# Mutating a minibinder against a bacterial nucleotidyltransferase

Our target is a bacterial nucleotidyltransferase: MSRDWRLYLDDVREACERISRYVGEMDKAGFLADDKTYDAVLRNLEVIGEAAKKLPDDVRARYGGVDWRKIAGFRDIIAHAYFGVDQAILWDIVRNKVPALMQQVRGTTDEKKG

Our starting binder is: SDEELIARAAGLLLYIAFSGGDYSEEMREEVERAMEEVAERLDAGEFSEKLAYLAERLLERAEDVFADEQ

In silico complex, binder last:
């Protein structure tokens, strides 16, 4: 599965980029009023959780600034809490935590070493 | 309401999950208060069957959060 983990990490990177692009320059009020963007964000958080579940332990350790276990453990909760996640808290995640996750995973590739 | 509590608890734990350990003591206290209330209502049988399932999953995730401090 050594090559498959790059695909899952790419899924994380792409999902973070999509979330950031969809939110763009939106303010909090705009986000809370935009059901399509809200739904798209939750869908991409599910993608992140599913990909995190599939990452091998050595890859998770390499990106140790990210709590992959907690993120993977919330995949089922994200899916079932579709309309039940507090929107203000979700906004904070989108604005503050998703960009940090993207930075944690963007700057490292095995391709640079070899 | 029961749904609002579950939605808040889910959001708080999701925030912690994406924080990589970088969150304030105030946030930790907020999580603790929310989870204590979830546990109390679950023990009292106040949740519907669906919400009780989610409450149990949330409490399981909260144990991971608090165990990481040891």
């Amino acid at each position: 599965m050594s090559r498959d983990w790059r695909l899952y990490l790419d899924d994380v990177r792409e999902a973070c980029e999509r979330i950031s692009r969809y939110v763009g320059e939106m303010d909090k009020a705009g986000f809370l009023a935009d059901d399509k963007t809200y739904d798209a964000v939750l869908r991409n958080l599910e993608v992140i959780g599913e990909a995190a579940k599939k990452l091998p332990d050595d890859v998770r350790a390499r990106y140790g600034g990210v709590d992959w276990r907690k993120i993977a453990g919330f995949r089922d909760i994200i899916a079932h809490a579709y309309f039940g996640v507090d929107q203000a808290i979700l906004w904070d995640i989108v604005r503050n935590k998703v960009p940090a996750l993207m930075q944690q995973v963007r700057g490292t590739t095995d391709e640079k070493k070899g | 309401s029961d749904e609002e509590l579950i939605a808040r608890a889910a959001g708080l734990l999701l925030y912690i999950a994406f924080s990589g350990g970088d969150y304030s003591e105030e946030m930790r206290e907020e999580v603790e208060r929310a989870m204590e209330e979830v546990a109390e209502r679950l023990d009292a049988g106040e949740f519907s069957e669906k919400l009780a399932y989610l409450a149990e999953r949330l409490l399981e995730r909260a144990e991971d959060v608090f165990a990481d401090e040891q």

Every structure and binding effect here is a computed prediction, not an experimental finding.

## L13I+Y15F+R57E

We begin with the binder's first helix, where Leu13 touches target Phe74 and Tyr15 lies against target Asp92, Ile93 and Lys97. On its third helix, Arg57 meets target Ile77. The L13I+Y15F+R57E variant is dropped, with weaker predicted binding. Its placement is uncertain, so we cannot trace the loss to a contact.

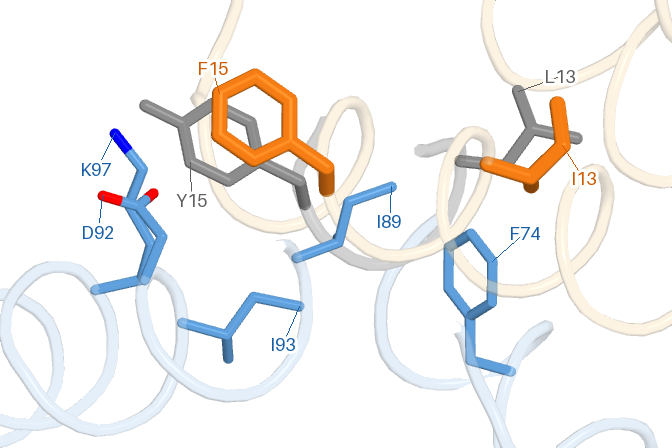
Y15F and L13I near target Phe74, Asp92 and Lys97, with old side chains gray, new ones orange and target residues blue. Each close-up shows one of several predicted models, with close polar atoms joined by dashes; the discussion ignores those that don't recur across predictions.

## R8K+G11A+Y15Q+F18L

Binder Arg8 and Gly11 graze target Ile89, Tyr15 meets target Ile93, and Phe18 reaches target Leu45, Ile48, Ile71 and Leu101. Placed in the starting design, these mutations shift predicted binding very unfavorably. No reliable complex emerges; losing both aromatic rings may leave hydrophobic surface uncovered.

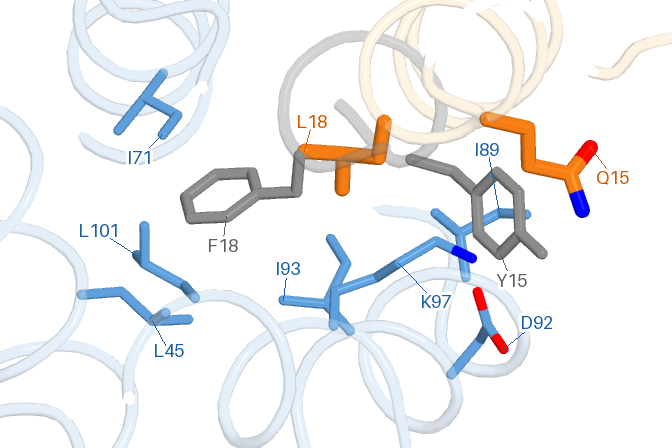
F18L and Y15Q beside target Leu45, Ile71, Ile93 and Leu101.

## S19Q+L58W+V65D

Binder Ser19 hydrogen-bonds to target Lys97, Leu58 skims target Phe74 and Ile77, and Val65 touches target Lys70. Note that with S19Q+L58W+V65D in place, we expect much worse binding. The new contacts are unresolved, though tryptophan could be too bulky here.

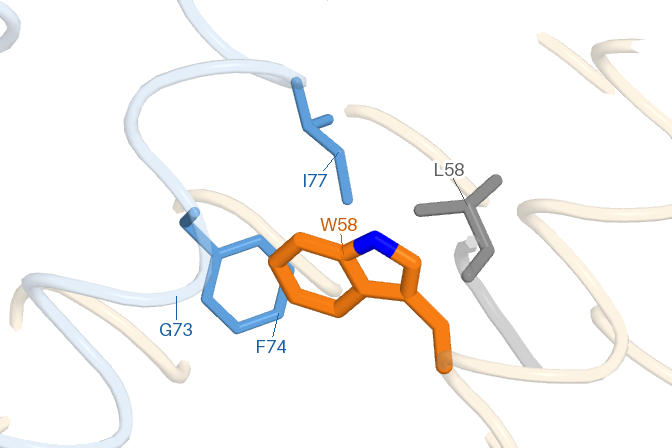
L58W, laid onto the earlier design's pose, near target Gly73, Phe74 and Ile77.

## A7S+R61A+E63K

Binder Ala7 touches target Val85 and shares a backbone hydrogen bond with target Asp86. Binder Arg61 lies against target Gly73 and Phe74, while binder Glu63 has no steady partner. The predicted binding call for A7S+R61A+E63K is a loss. Without a dependable pose, we can only suspect that shortening the arginine costs packing.

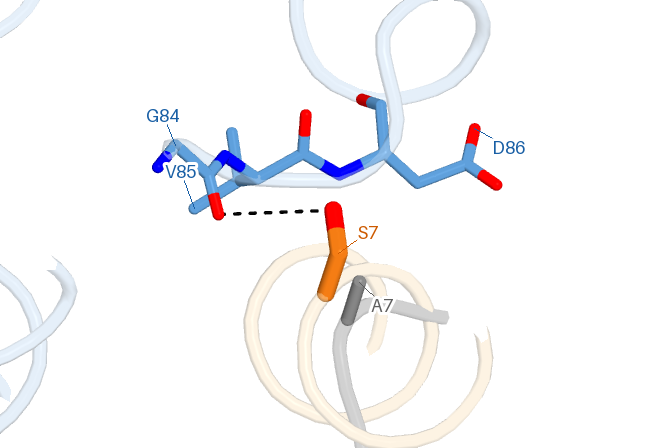
A7S beside target Gly84, Val85 and Asp86.

## G20N+M27R+R57L

Gly20, in a binder loop, hardly reaches target Gly65 and Asp67. Binder Met27, on the second helix, makes no lasting contact, and Arg57 touches target Ile77. We evaluate G20N+M27R+R57L, and the prediction is favorable, so all three carry forward.

Asn20 now hydrogen-bonds to the backbone of target Gly65 and Asp67 and rests against target Val66. Arg27 forms a salt bridge with target Asp92, and Leu57 meets target Asp76 and Ile77. The new polar contacts plausibly help, although we cannot divide the credit.

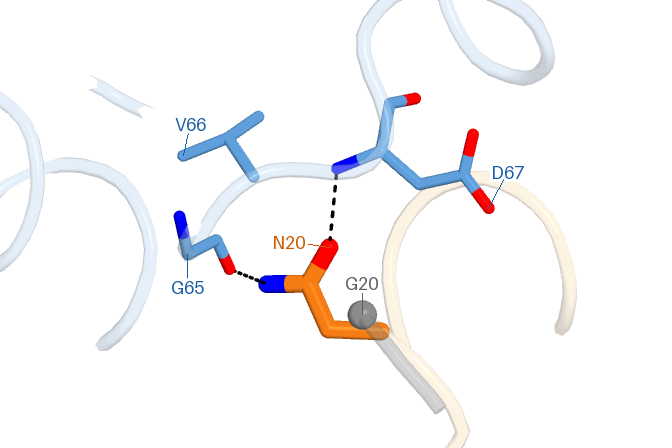
G20N beside target Gly65, Val66 and Asp67.

## L12M+L14Y+Y53P+D64H

Binder Leu12 touches target Ile89, and Leu14 nestles among target Phe74, Ile78 and Ile93. Binder Tyr53 meets target His80, while Asp64 grazes target Arg69. This variant is dropped, with far weaker predicted binding. Its pose is unsettled; tyrosine may crowd a hydrophobic site, and proline may disrupt the third helix.

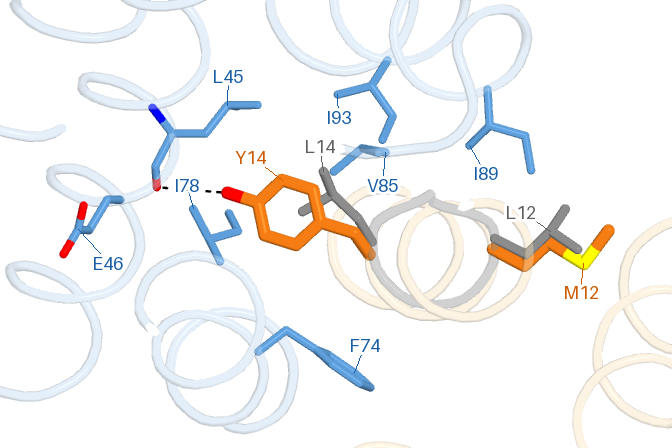
L14Y and L12M near target Phe74, Ile78, Ile89 and Ile93.

## R8A+L51I+R61L

Binder Arg8 skims target Asp86 and Ile89, Leu51 contacts target Phe83, and Arg61 now leans on target Ile77. In the best design so far, these mutations shift predicted binding sharply downward. We get no trustworthy contacts. Replacing Arg61 again accompanies a loss, but neither variant isolates it.

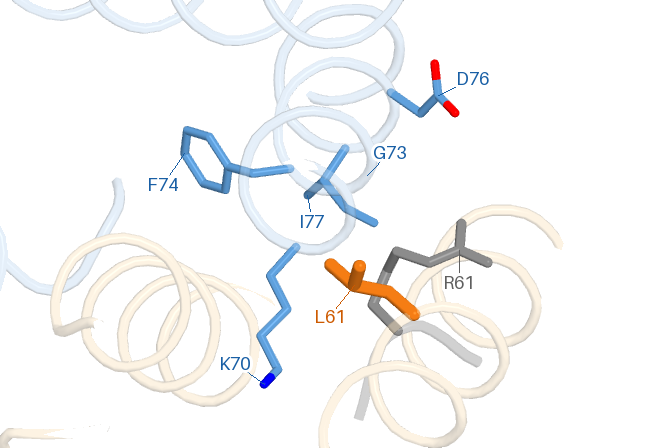
R61L near target Gly73, Asp76 and Ile77.

## I6M+Y15N+D64R

Binder Ile6 touches target Phe83, Tyr15 spans target Asp92, Ile93 and Lys97, and binder Asp64 brushes target Arg69. With I6M+Y15N+D64R in place, expected binding is much worse.

Met6 keeps its partner. Asn15 hydrogen-bonds to target Asp92 but leaves target Lys97, which also loses its hydrogen bond to binder Asp22. Arg64 finds no steady contact. Perhaps a small amide cannot replace the ring's broad surface.

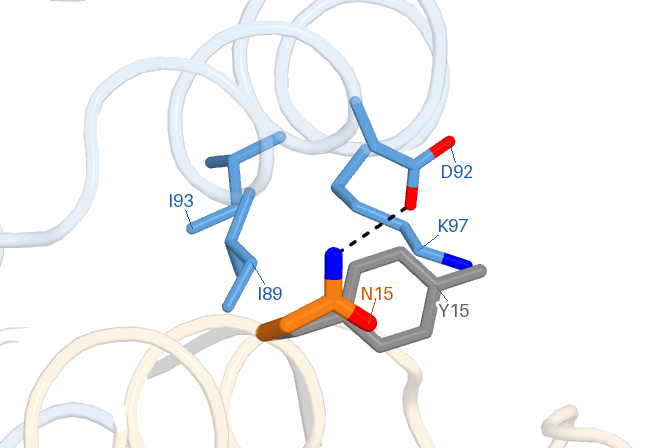
Y15N among target Ile89, Asp92, Ile93 and Lys97.

## A10T+F18M+L54M

Binder Ala10 grazes target Ile77 and Val85, Phe18 occupies the hydrophobic patch around target Leu45, and Leu54 touches target His80 and Phe83. The predicted binding call for A10T+F18M+L54M is a gain, and we keep all three.

Thr10 makes only light contact, Met54 retains the same partners, and Met18 touches fewer, keeping target Leu45 and Lys97. Binder Ser19 gains a hydrogen bond to that lysine. Flexible methionines may fit more comfortably, but the contacts don't clearly explain the gain.

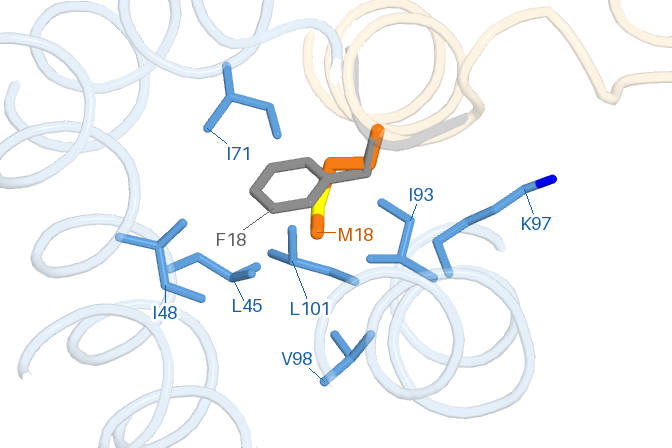
F18M near target Leu45, Ile71, Lys97 and Leu101.

## L12A+L13F+M54F

Binder Leu12 rests on target Ile89, Leu13 on target Phe74, and Met54 on target His80 and Phe83. When we evaluate L12A+L13F+M54F, the prediction is unfavorable. Both new rings reach target Ile77, but Ala12 nearly loses its partner, and binder Leu14 leaves target Ile93. Added bulk apparently fails to compensate for packing lost elsewhere.

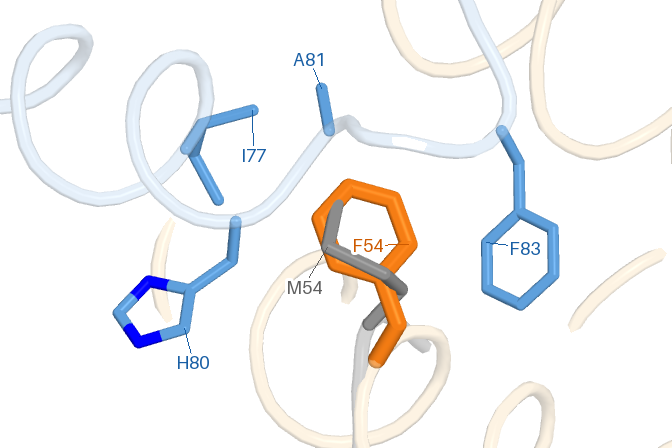
M54F beside target Ile77, His80, Ala81 and Phe83.

## G11V+M54A+L58D

Binder Gly11 lightly touches target Val85, Ile89 and Ile93. Binder Met54 meets target His80 and Phe83, and Leu58 meets target Ile77. This variant is dropped, as predicted binding is far worse.

Val11 gains contacts, yet the backbone hydrogen bond between binder Ala7 and target Asp86 disappears, and Ala54 and Asp58 scarcely reach the target. Valine may wedge the chains apart while the other mutations remove hydrophobic surface.

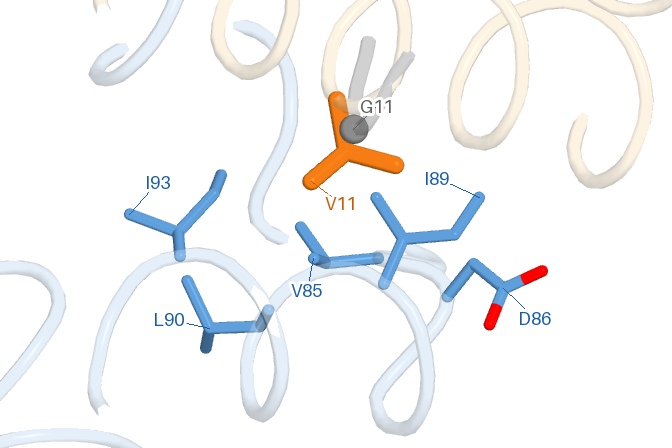
G11V among target Val85, Asp86, Ile89 and Leu90.

## L14G+M54Q+L57N

Binder Leu14 contacts target Phe74, Ile78 and Ile93, while binder Met54 and Leu57 both touch target His80. Placed in the best design so far, L14G+M54Q+L57N shifts predicted binding unfavorably. Gly14 and Asn57 keep only glancing contacts, and Gln54 lies against target Tyr82 and Phe83. Lost hydrophobic packing is a likely cause, and glycine may also loosen the helix.

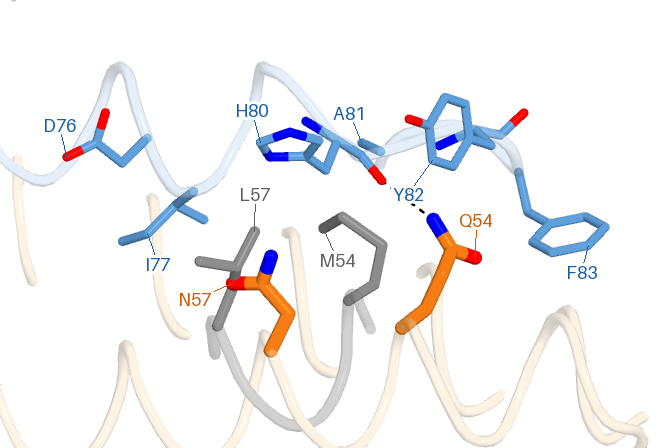
M54Q and L57N near target Ile77, His80, Tyr82 and Phe83.

## A7R+L14V+K50E+Y53F

Binder Ala7 sits against target Val85, Leu14 in the hydrophobic site around target Ile78, Lys50 against target Phe83, and Tyr53 against target His80. With A7R+L14V+K50E+Y53F in place, we expect better binding, so these carry forward.

Arg7 stretches along target Phe83, Gly84 and Val85, preserving the backbone bond to target Asp86. The other mutated positions keep their partners, and binder Thr10 and Leu13 settle against target Ile77. Arginine's reach may help, but so may this repacking.

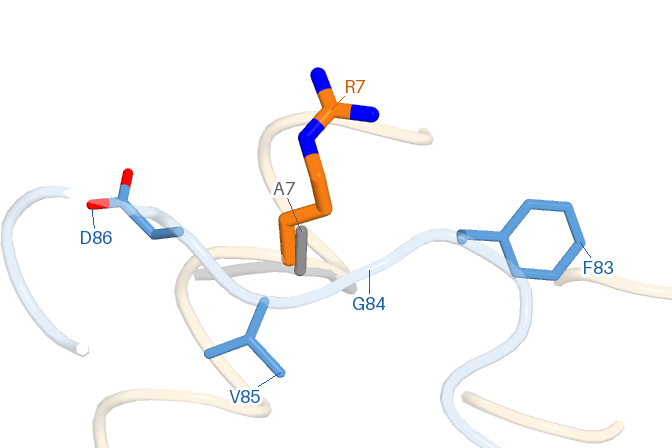
A7R along target Phe83, Gly84, Val85 and Asp86.

## G11E+E50M+D68Y

Binder Gly11 skims target Val85, Ile89 and Ile93, and binder Glu50 touches target Phe83. Binder Asp68 forms a salt bridge with target Arg69, close to the like-charged target Asp67. The predicted binding call here is a large loss. No pose is convincing, but glutamate may put a charge in a tight hydrophobic space, and tyrosine cannot maintain the salt bridge.

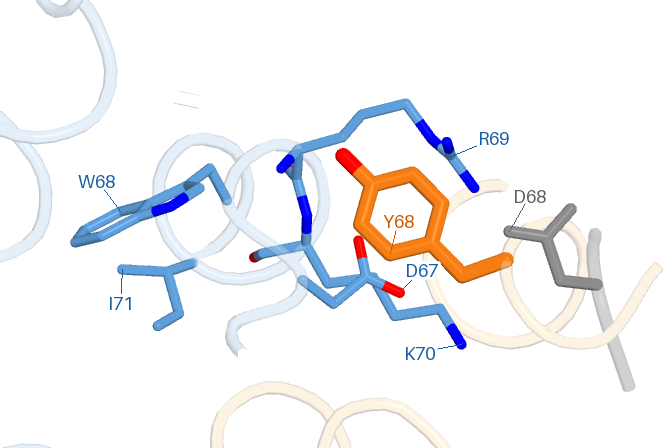
D68Y, laid onto the earlier design's pose, near target Asp67, Arg69 and Lys70.

## R7L+L12I+N20S+F53Y

Binder Arg7 follows target Phe83 through Asp86, Leu12 touches target Ile89, Asn20 holds target Gly65 through Asp67, and Phe53 meets target His80. We evaluate these mutations, and the prediction is strongly unfavorable. Yet most contacts survive, including the loop hydrogen bonds. Ser20 loses target Val66 and binder Met54 loses target Ile77, which hardly explains so large a drop.

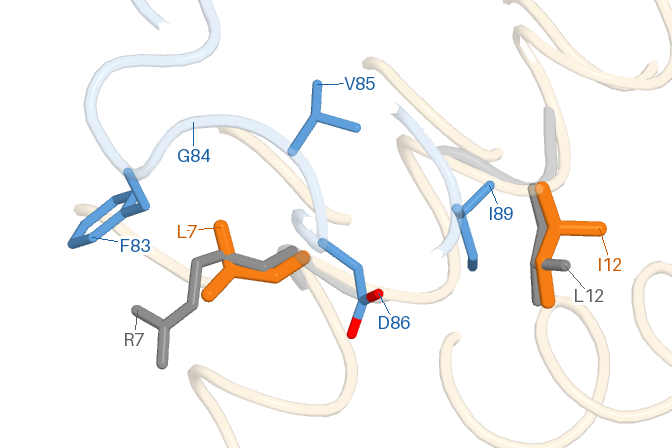
R7L and L12I beside target Phe83, Val85, Asp86 and Ile89.

## R8Q+M18L+L58I+V65I

Binder Arg8 grazes target Asp86 and Ile89, while Met18 reaches target Leu45, Phe74, Lys97, Val98 and Leu101. Binder Leu58 touches target Ile77, and Val65 makes a backbone hydrogen bond to target Lys70. This variant brings no real predicted gain or loss, so the best design so far stays.

Gln8 remains peripheral, Leu18 contacts target Ile71, Phe74 and Lys97, and binder Ile58 disengages. Ile65 leans on target Lys70, and binder Asp64 gains a salt bridge to target Arg69. These changes may cancel out.

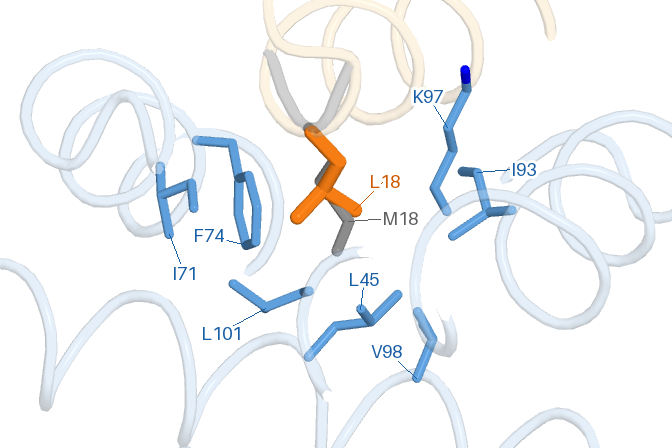
M18L near target Leu45, Ile71, Phe74 and Lys97.

## A7R+A10T+L14V+F18M+G20N+M27R+K50E+Y53F+L54M+R57L

These mutations make our best design overall, predicted to bind far better than the start: SDEELIRRATGLLVYIAMSNGDYSEERREEVERAMEEVAERLDAGEFSEELAFMAELLLERAEDVFADEQ

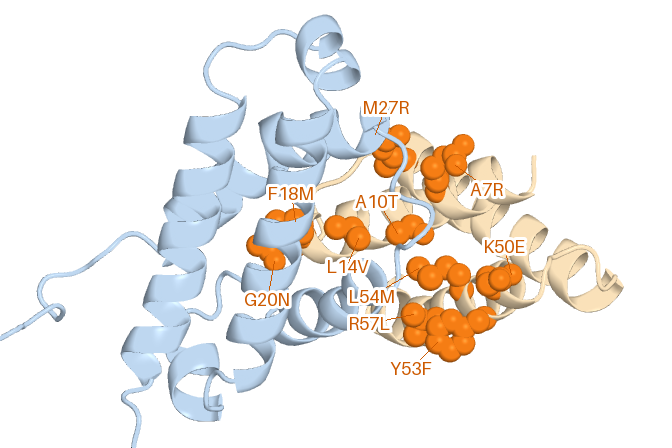
The final complex, with the target pale blue, the binder pale orange and side chains that differ from the start as orange spheres.

So what does this target want? Mutations always come in groups here, so each lesson is an inference. On the binder's first helix, the predictions favor hydrophobic side chains at 12, 13, 14 and 18, facing target Leu45, Phe74, Ile77, Ile78, Ile89 and Ile93. They also favor tyrosine at 15, glycine at 11, and arginine at 7 with its backbone bond intact.

On the third helix, they favor nonpolar residues at 51, 53, 54 and 57 around target Ile77, His80 and Phe83. Polar contacts complete the interface: binder Asn20 with the target's loop backbone, and binder Arg27, Arg61 and Asp68 with target Asp92, Asp76 and Arg69, respectively.

The predictions argue against enlarging binder Gly11, replacing Tyr15 or Arg61, trimming hydrophobic contacts to alanine or glycine, and putting proline within a contact helix.